# Editing a minibinder against a Veronia outer membrane protein

The surface covered by this binder had two parts: a largely nonpolar stretch at the target's N-terminus, much of it helical, and a more polar patch of strands and loops beside it. The target was an outer membrane protein beta-barrel domain-containing protein from Veronia, and the binder was a 94-residue minibinder with three helices. All structures and binding outcomes here were computed, not measured.

Target sequence: MKKFVLSAAVIATSIMAQSAFAATNASNDYNFVSGGVQFSKFNNEMPTKAKKGGEFESSKKVMGGYVRGSYNFADNFFTEARVDLSKKGDAKVTDGLVGIGYYQPINNDLSLYGLAGYSAKQFKLPNKTGGKDKLKEKGLTGEIGAKYHATDSWTIEPAIRYSKYDHSAYEVKLGNTINVYKNVSLEANVSQDQFKPKGADEKTKQTKFMLGARYNF

Starting binder: SRAQIVRAIGIAELGITVTENEIRKTEDELANDKDMSKKERAEAREYLRKLRIILTKNRVIRTALKIELKAYDNGEPPNKSAIKYAQRVIRLPV

Predicted structure:
Amino acid sequence: MKKFVLSAAVIATSIMAQSAFAATNASNDYNFVSGGVQFSKFNNEMPTKAKKGGEFESSKKVMGGYVRGSYNFADNFFTEARVDLSKKGDAKVTDGLVGIGYYQPINNDLSLYGLAGYSAKQFKLPNKTGGKDKLKEKGLTGEIGAKYHATDSWTIEPAIRYSKYDHSAYEVKLGNTINVYKNVSLEANVSQDQFKPKGADEKTKQTKFMLGARYNF
Amino acid sequence: SRAQIVRAIGIAELGITVTENEIRKTEDELANDKDMSKKERAEAREYLRKLRIILTKNRVIRTALKIELKAYDNGEPPNKSAIKYAQRVIRLPV
């Protein structure tokens, strides 16, 4: 009596080919440049322009731009850099991150990653004497996240990040890309930072919205 | 990396070879084994159907990876259309 069952060799090599293909595809998600416009809202007012008599114009909102770059330089390892520049009046807010990460393909649609590096946040705010005060936070940073291809065009990128500044800082992010033409995608991201500046009594919360474009190379 | 693409191509080619050998073996049994029952012949034909789906998946993977290697060697961006097509084929039920 003959039995016709898929051989171990057929099964194993099919799984291996699909897994190898998934690994090469996941690397493409870590090779990109992107940039666009950023809008931020803080939970507290900040001085944006000095007036005569020691008064300030103030705002909870800044806007500007962002750039991101990511490069898969070896197997499952990548490097990434992020820069955000925003302002209102004379007030400027700058964010930066550089790090090295590792991604793990889970299937053809999903990869998980971890990243470790350095990040910095700087506020340049007008003061009463006509100059600017600088508030700077920097330190080691770590992030874990996912890249999930929800459809053929839509990728969801949730992440959480911890940064060791003077106090612990946390960020949650939900990234979205919509592939619109070949290797070009639109980006729409939202994130919220929580951090406590040196000497502050309360946490500062910054909500960021980012709209832009991504090119995968 | 280039090395990653080349390794993946080799694995896909091994899958093609292994699956083709099993198809050939099963086709030879259908043609030459006089002792196979009507039920056993039907089972063999269904087995061939499954094997041909798997072969198609391995071949589409190999083709997509060769396109990726050519793009890499030419300094060109990846072909997302070829990748998406192969991903759709991989999802087909066996």

Each round edited the reference, meaning the best design so far, and was compared with it.

Round 1. P77Q+P78L changed the binder loop before helix 3, where P77 grazed the target's N183 and Y215 and P78 rested on its N28. With these edits made, predicted binding was comparable. Q77 reached the target's K182 and L78 kept the N28 contact, so neither proline seemed essential. The starting design remained the reference.

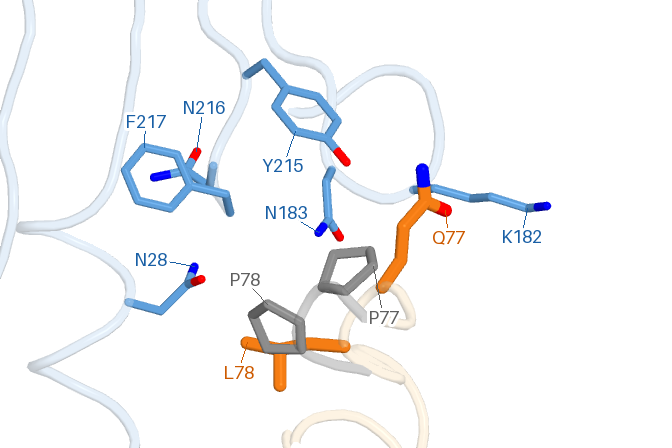
P77Q+P78L near the target's N28, K182, N183 and Y215, with old side chains in gray, new ones in orange and target residues in blue. Only one of the repeated predictions is pictured each time, with dashes for its possible hydrogen bonds; the text goes by what most predictions agree on, which may be fewer bonds.

Round 2. K84R+Q87R lay in helix 3. K84 touched the target's D152 and hydrogen-bonded to its backbone, while Q87 only brushed the target's F21, N25 and N108. Due to these edits, the modelled interaction was reinforced, and this became the reference. R84 added a salt bridge to D152 and a hydrogen bond to the target's N179, and R87 bonded to the target's H149 and N108 backbone. Arginine's reach and multiple donors probably suited this polar patch, though either edit could have supplied the gain.

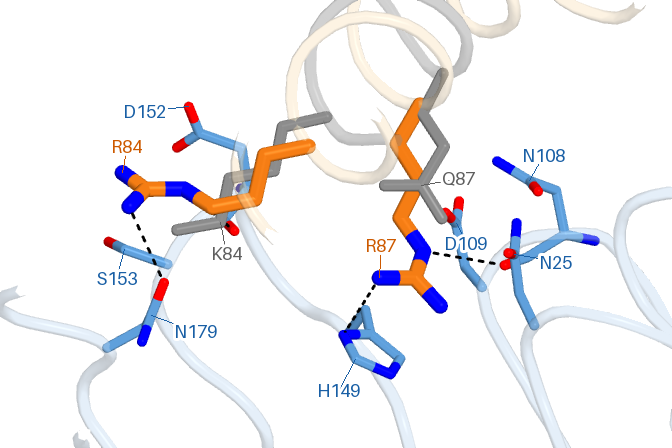
K84R+Q87R with the target's N108, H149, D152 and N179.

Round 3. T26V altered a helix 1 residue that lay against the target's F4. The edited binder was predicted to bind as before, and the reference stood. Valine, similar in shape but lacking the hydroxyl, touched F4 only lightly, suggesting that this contact mattered little.

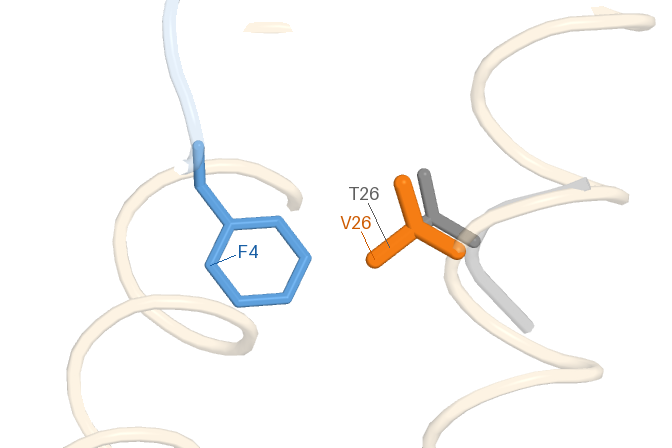
T26V beside the target's F4.

Round 4. L14F+E29T changed two helix 1 residues: L14 sat against the target's T13, and E29 formed a salt bridge with its K2. When these edits were applied, computed binding stayed flat, so they were set aside. F14 still met T13, and T29 touched K2 without pairing charges. A salt bridge near an exposed chain end may have been worth little.

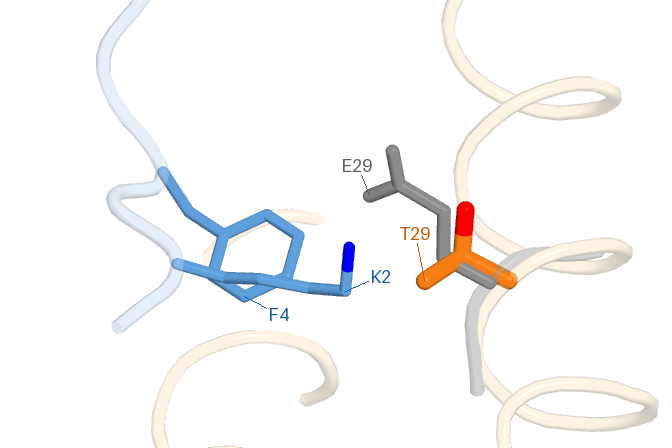
E29T with the target's K2 and F4.

Round 5. A12P+L14I stayed in helix 1, where A12 skimmed the target's A17 and L14 contacted its T13. Relative to the reference, the predicted interaction was neither stronger nor weaker, and the pair was dropped. P12 settled against A17, I14 drew back from T13, and contacts with the target's A20 and V10 were lost elsewhere. Proline usually strains a helix, and the contacts did not explain why it was tolerated.

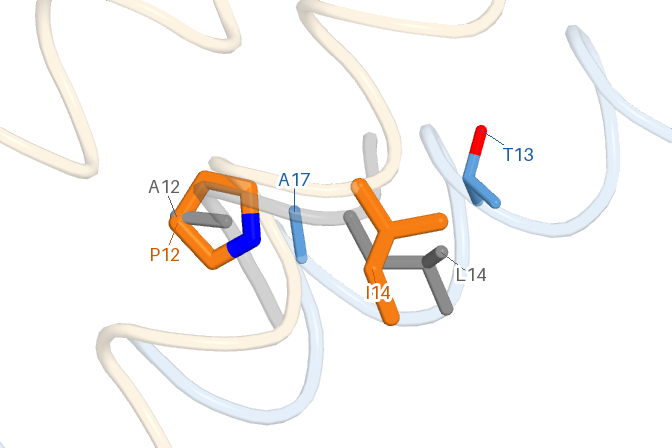
A12P+L14I with the target's T13 and A17.

Round 6. E43S shortened a helix 2 side chain that had only faint contact with the target's K2 and F4. In this variant, the modelled interaction was preserved, leaving the reference unchanged. S43 still brushed F4, and the position appeared too peripheral for its charge to matter.

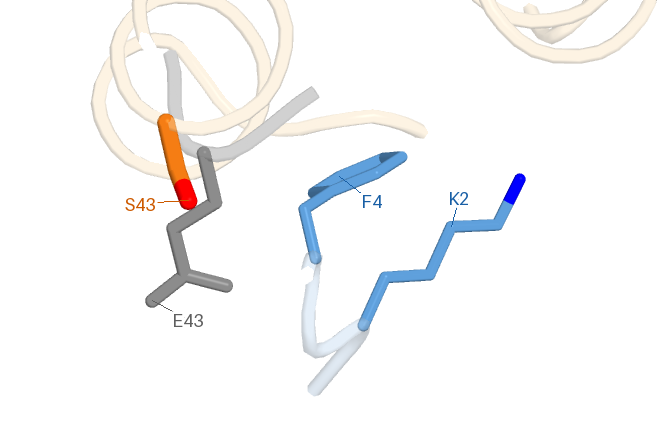
E43S near the target's K2 and F4.

Round 7. K80L replaced a helix 3 lysine that lay against the target's N183 and N216 and hydrogen-bonded to the latter. With this edit made, binding was expected to be better, and the variant became the reference. L80 kept both neighbors and added the target's N28. The binder's R84 traded its bond to the target's D152 backbone for one to the K182 backbone, and R87 lost its bond to H149. Leucine probably fitted among the three asparagines without the cost of partly burying a charge.

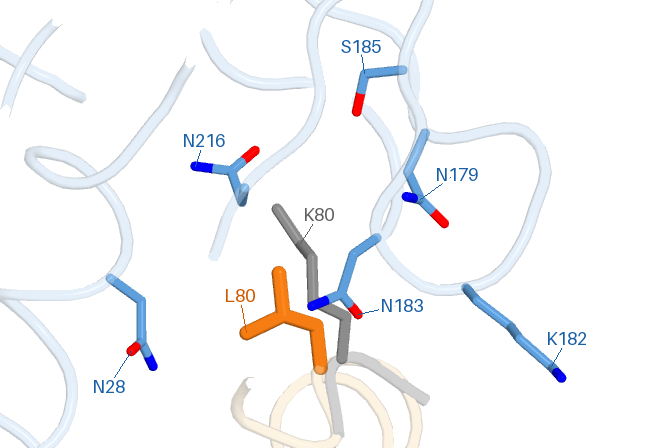
K80L among the target's N28, N183 and N216.

Round 8. L14V trimmed the helix 1 leucine resting on the target's T13. The edit left the predicted interaction undisturbed and was not kept. V14 scarcely reached T13. Along with phenylalanine and isoleucine, this suggested that the position accepted nonpolar side chains of various sizes.

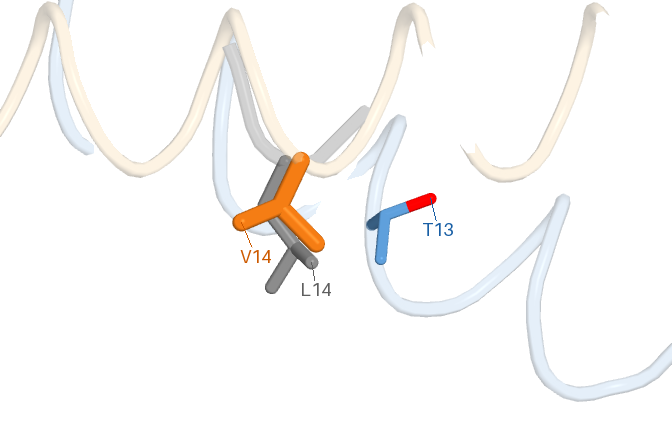
L14V beside the target's T13.

Round 9. I61H+R91K involved two helices. I61, in helix 2, nestled against the target's A17, Q18 and F21, while R91, in helix 3, paired with the target's D109 and bonded to its H149 backbone. The edited binder was predicted to bind far less readily and was discarded. H61 lost A17, and K91 kept the salt bridge but lost the backbone bond. A polar ring may have fitted poorly against the target helix, although the lysine could also have contributed.

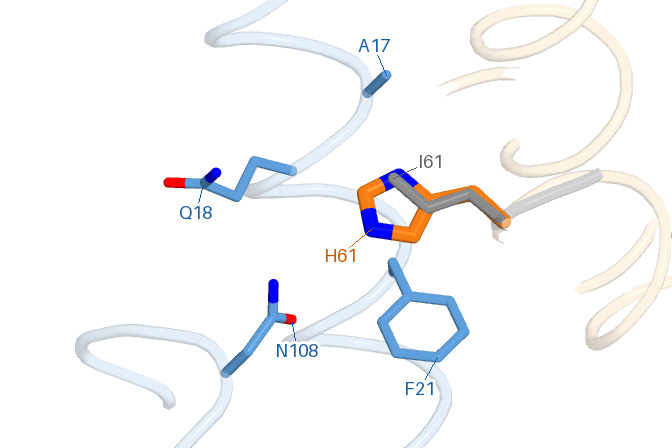
I61H with the target's A17, Q18 and F21.

Round 10. E22S+I54Y changed two residues touching the target's V10: E22 in helix 1 and I54 in helix 2, which also met the target's L6. With both applied, computed binding stayed level and the reference held. S22 made only glancing contacts, while Y54 kept both partners and reached the target's S14. The binder's Y47 lost its bond to the target's V5 backbone, so gains and losses may have cancelled.

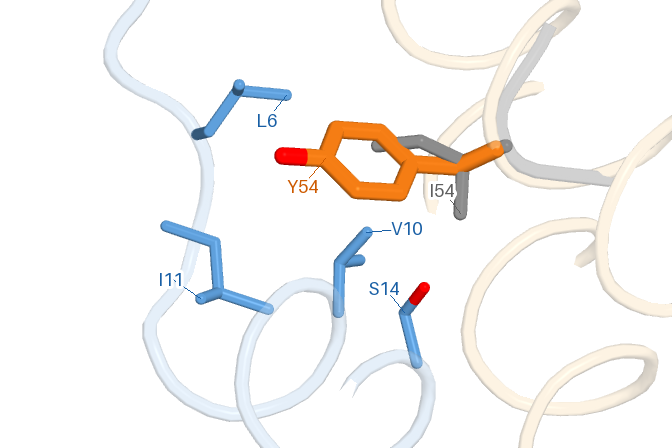
I54Y with the target's L6, V10 and S14.

Round 11. E29V+E43K replaced two binder glutamates, E29, which paired with the target's K2, and E43, which grazed its K2 and F4. Compared with the reference, modelled binding was no stronger or weaker, and neither edit was retained. V29 leaned on K2, and K43 brushed the target's M1 and F4. Negative charge again seemed dispensable at this end.

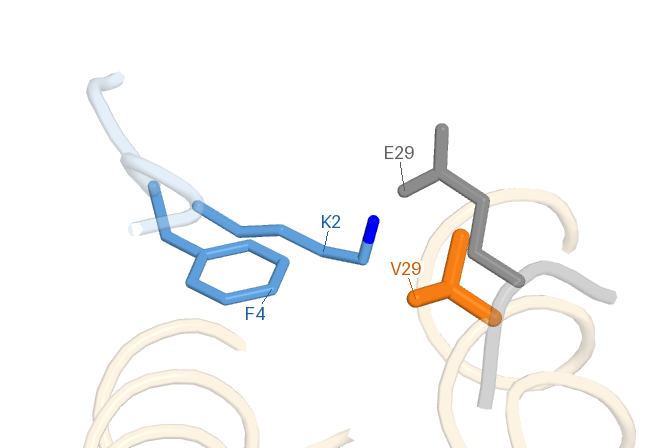
E29V near the target's K2 and F4.

Round 12. L14K+G15Y altered helix 1 neighbors facing the target's T13, which L14 contacted firmly and G15 only faintly. In this variant, the predicted interaction was weakened, so the reference stayed. K14 found no lasting partner, Y15 pressed against the target's T13 and M16, and the binder's V18 lost the target's V10. Either a charge on this nonpolar face or a bulky ring in glycine's place could have disturbed the fit.

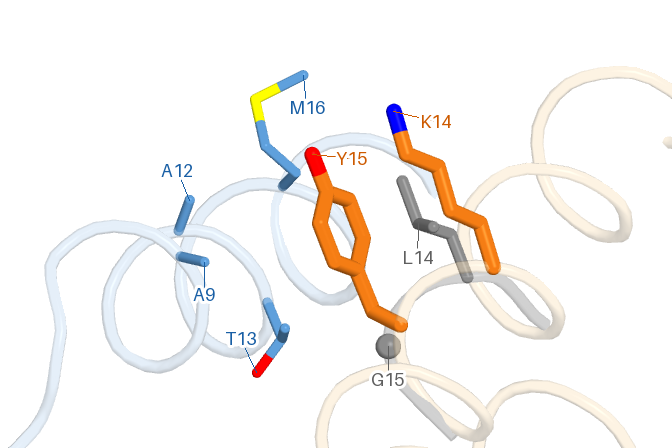
L14K+G15Y with the target's A9, T13 and M16.

Round 13. S81D+R88A lay in helix 3, where S81 skimmed the target's K182 and R88 formed a salt bridge with its D152. With these edits made, expected binding was better, and this became the reference. D81 lay loosely near the target's N179 and K182, A88 hardly touched D152, and the binder's R91 picked up that salt bridge. Easing the crowding of positive charge on helix 3 may have helped, but the contacts alone did not explain the gain.

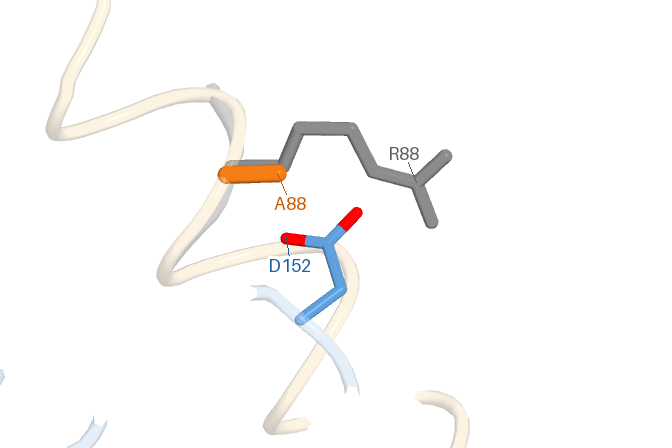
R88A beside the target's D152.

Round 14. I61A+R84F replaced the helix 2 isoleucine against the target's A17, Q18 and F21, and the helix 3 arginine bonded to its N179 and K182 backbone. Due to these edits, the modelled interaction was severely undermined, and they were dropped. A61 retained only F21, which the binder's A64 no longer touched. F84 lay against N179 but could form neither hydrogen bond. Lost packing and lost polar bonds were both plausible causes.

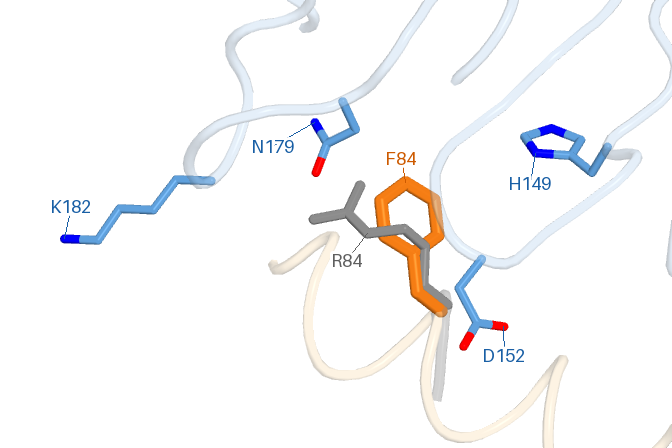
R84F with the target's D152, N179 and K182.

Round 15. Q4T+I11L changed helix 1, where Q4 bonded to the target's A23 backbone and I11 covered its M16 and A17. The resulting binder was predicted to bind much as before and was not adopted. T4 merely grazed the target's T24, and L11 kept only M16. The lost contacts were apparently minor.

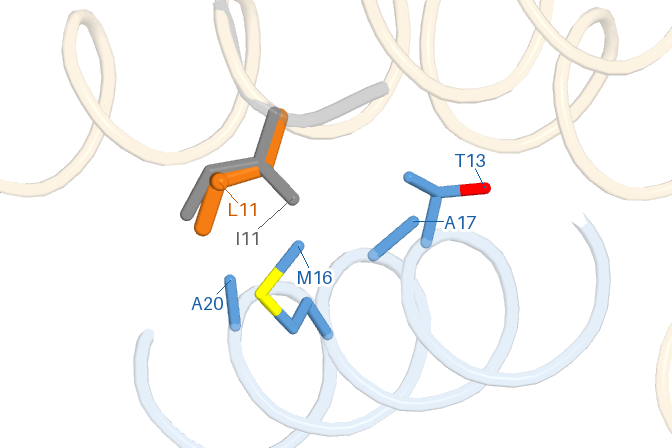
I11L with the target's M16 and A17.

Round 16. I54S+R87T shortened two side chains. I54, in helix 2, contacted the target's L6 and V10, while R87, in helix 3, bonded to the target's N25 and N108 backbone and lay against its H149. When these edits were applied, computed binding went down, and the reference stood. Both new residues made only faint contacts. Serine probably left the nonpolar patch poorly covered, and threonine seemed too short for arginine's bonds, but their effects could not be separated.

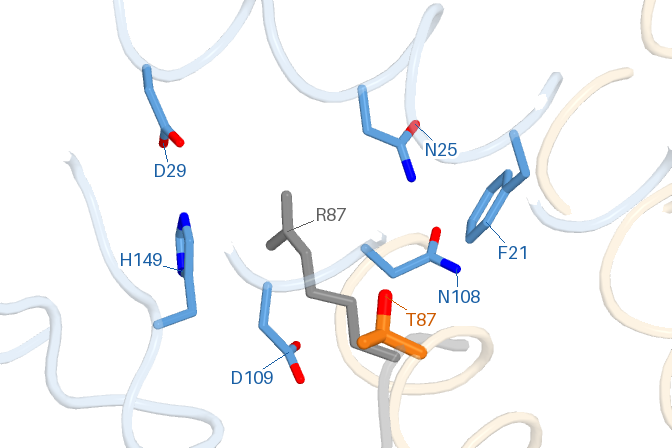
R87T with the target's F21, N25, N108 and H149.

The best design overall came from round 13 and carried K80L+S81D+K84R+Q87R+R88A, all in helix 3. It was predicted to bind far better than the start, with a confidently modelled interface.

Final binder: SRAQIVRAIGIAELGITVTENEIRKTEDELANDKDMSKKERAEAREYLRKLRIILTKNRVIRTALKIELKAYDNGEPPNLDAIRYARAVIRLPV

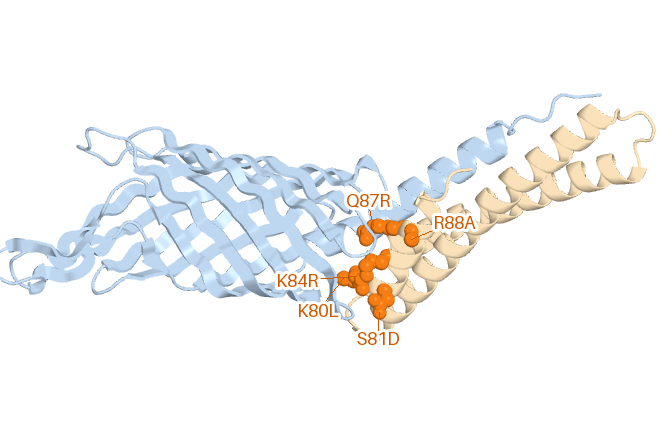
The final complex, with the target in pale blue, the binder in pale orange and side chains that differ from the start as orange spheres.

Along the target's N-terminal stretch, the predictions favored nonpolar cover: binder Y47 over F4, V5 and L6, a sizeable residue at 54 over L6 and V10, and I61, L65 and I90 around F21. On the polar patch, they favored leucine at binder position 80 among the target's asparagines, and arginines at 84, 87 and 91 reaching its N179, N108, D109 and D152. Aspartate at 81 and alanine at 88 were favored as a pair, while the binder's charges near the target's K2 seemed optional.

The changes to avoid, each seen only in a paired edit, were histidine or alanine at binder position 61, serine at 54, lysine at 14 with tyrosine at 15, and replacement of the arginines at 84, 87 or 91.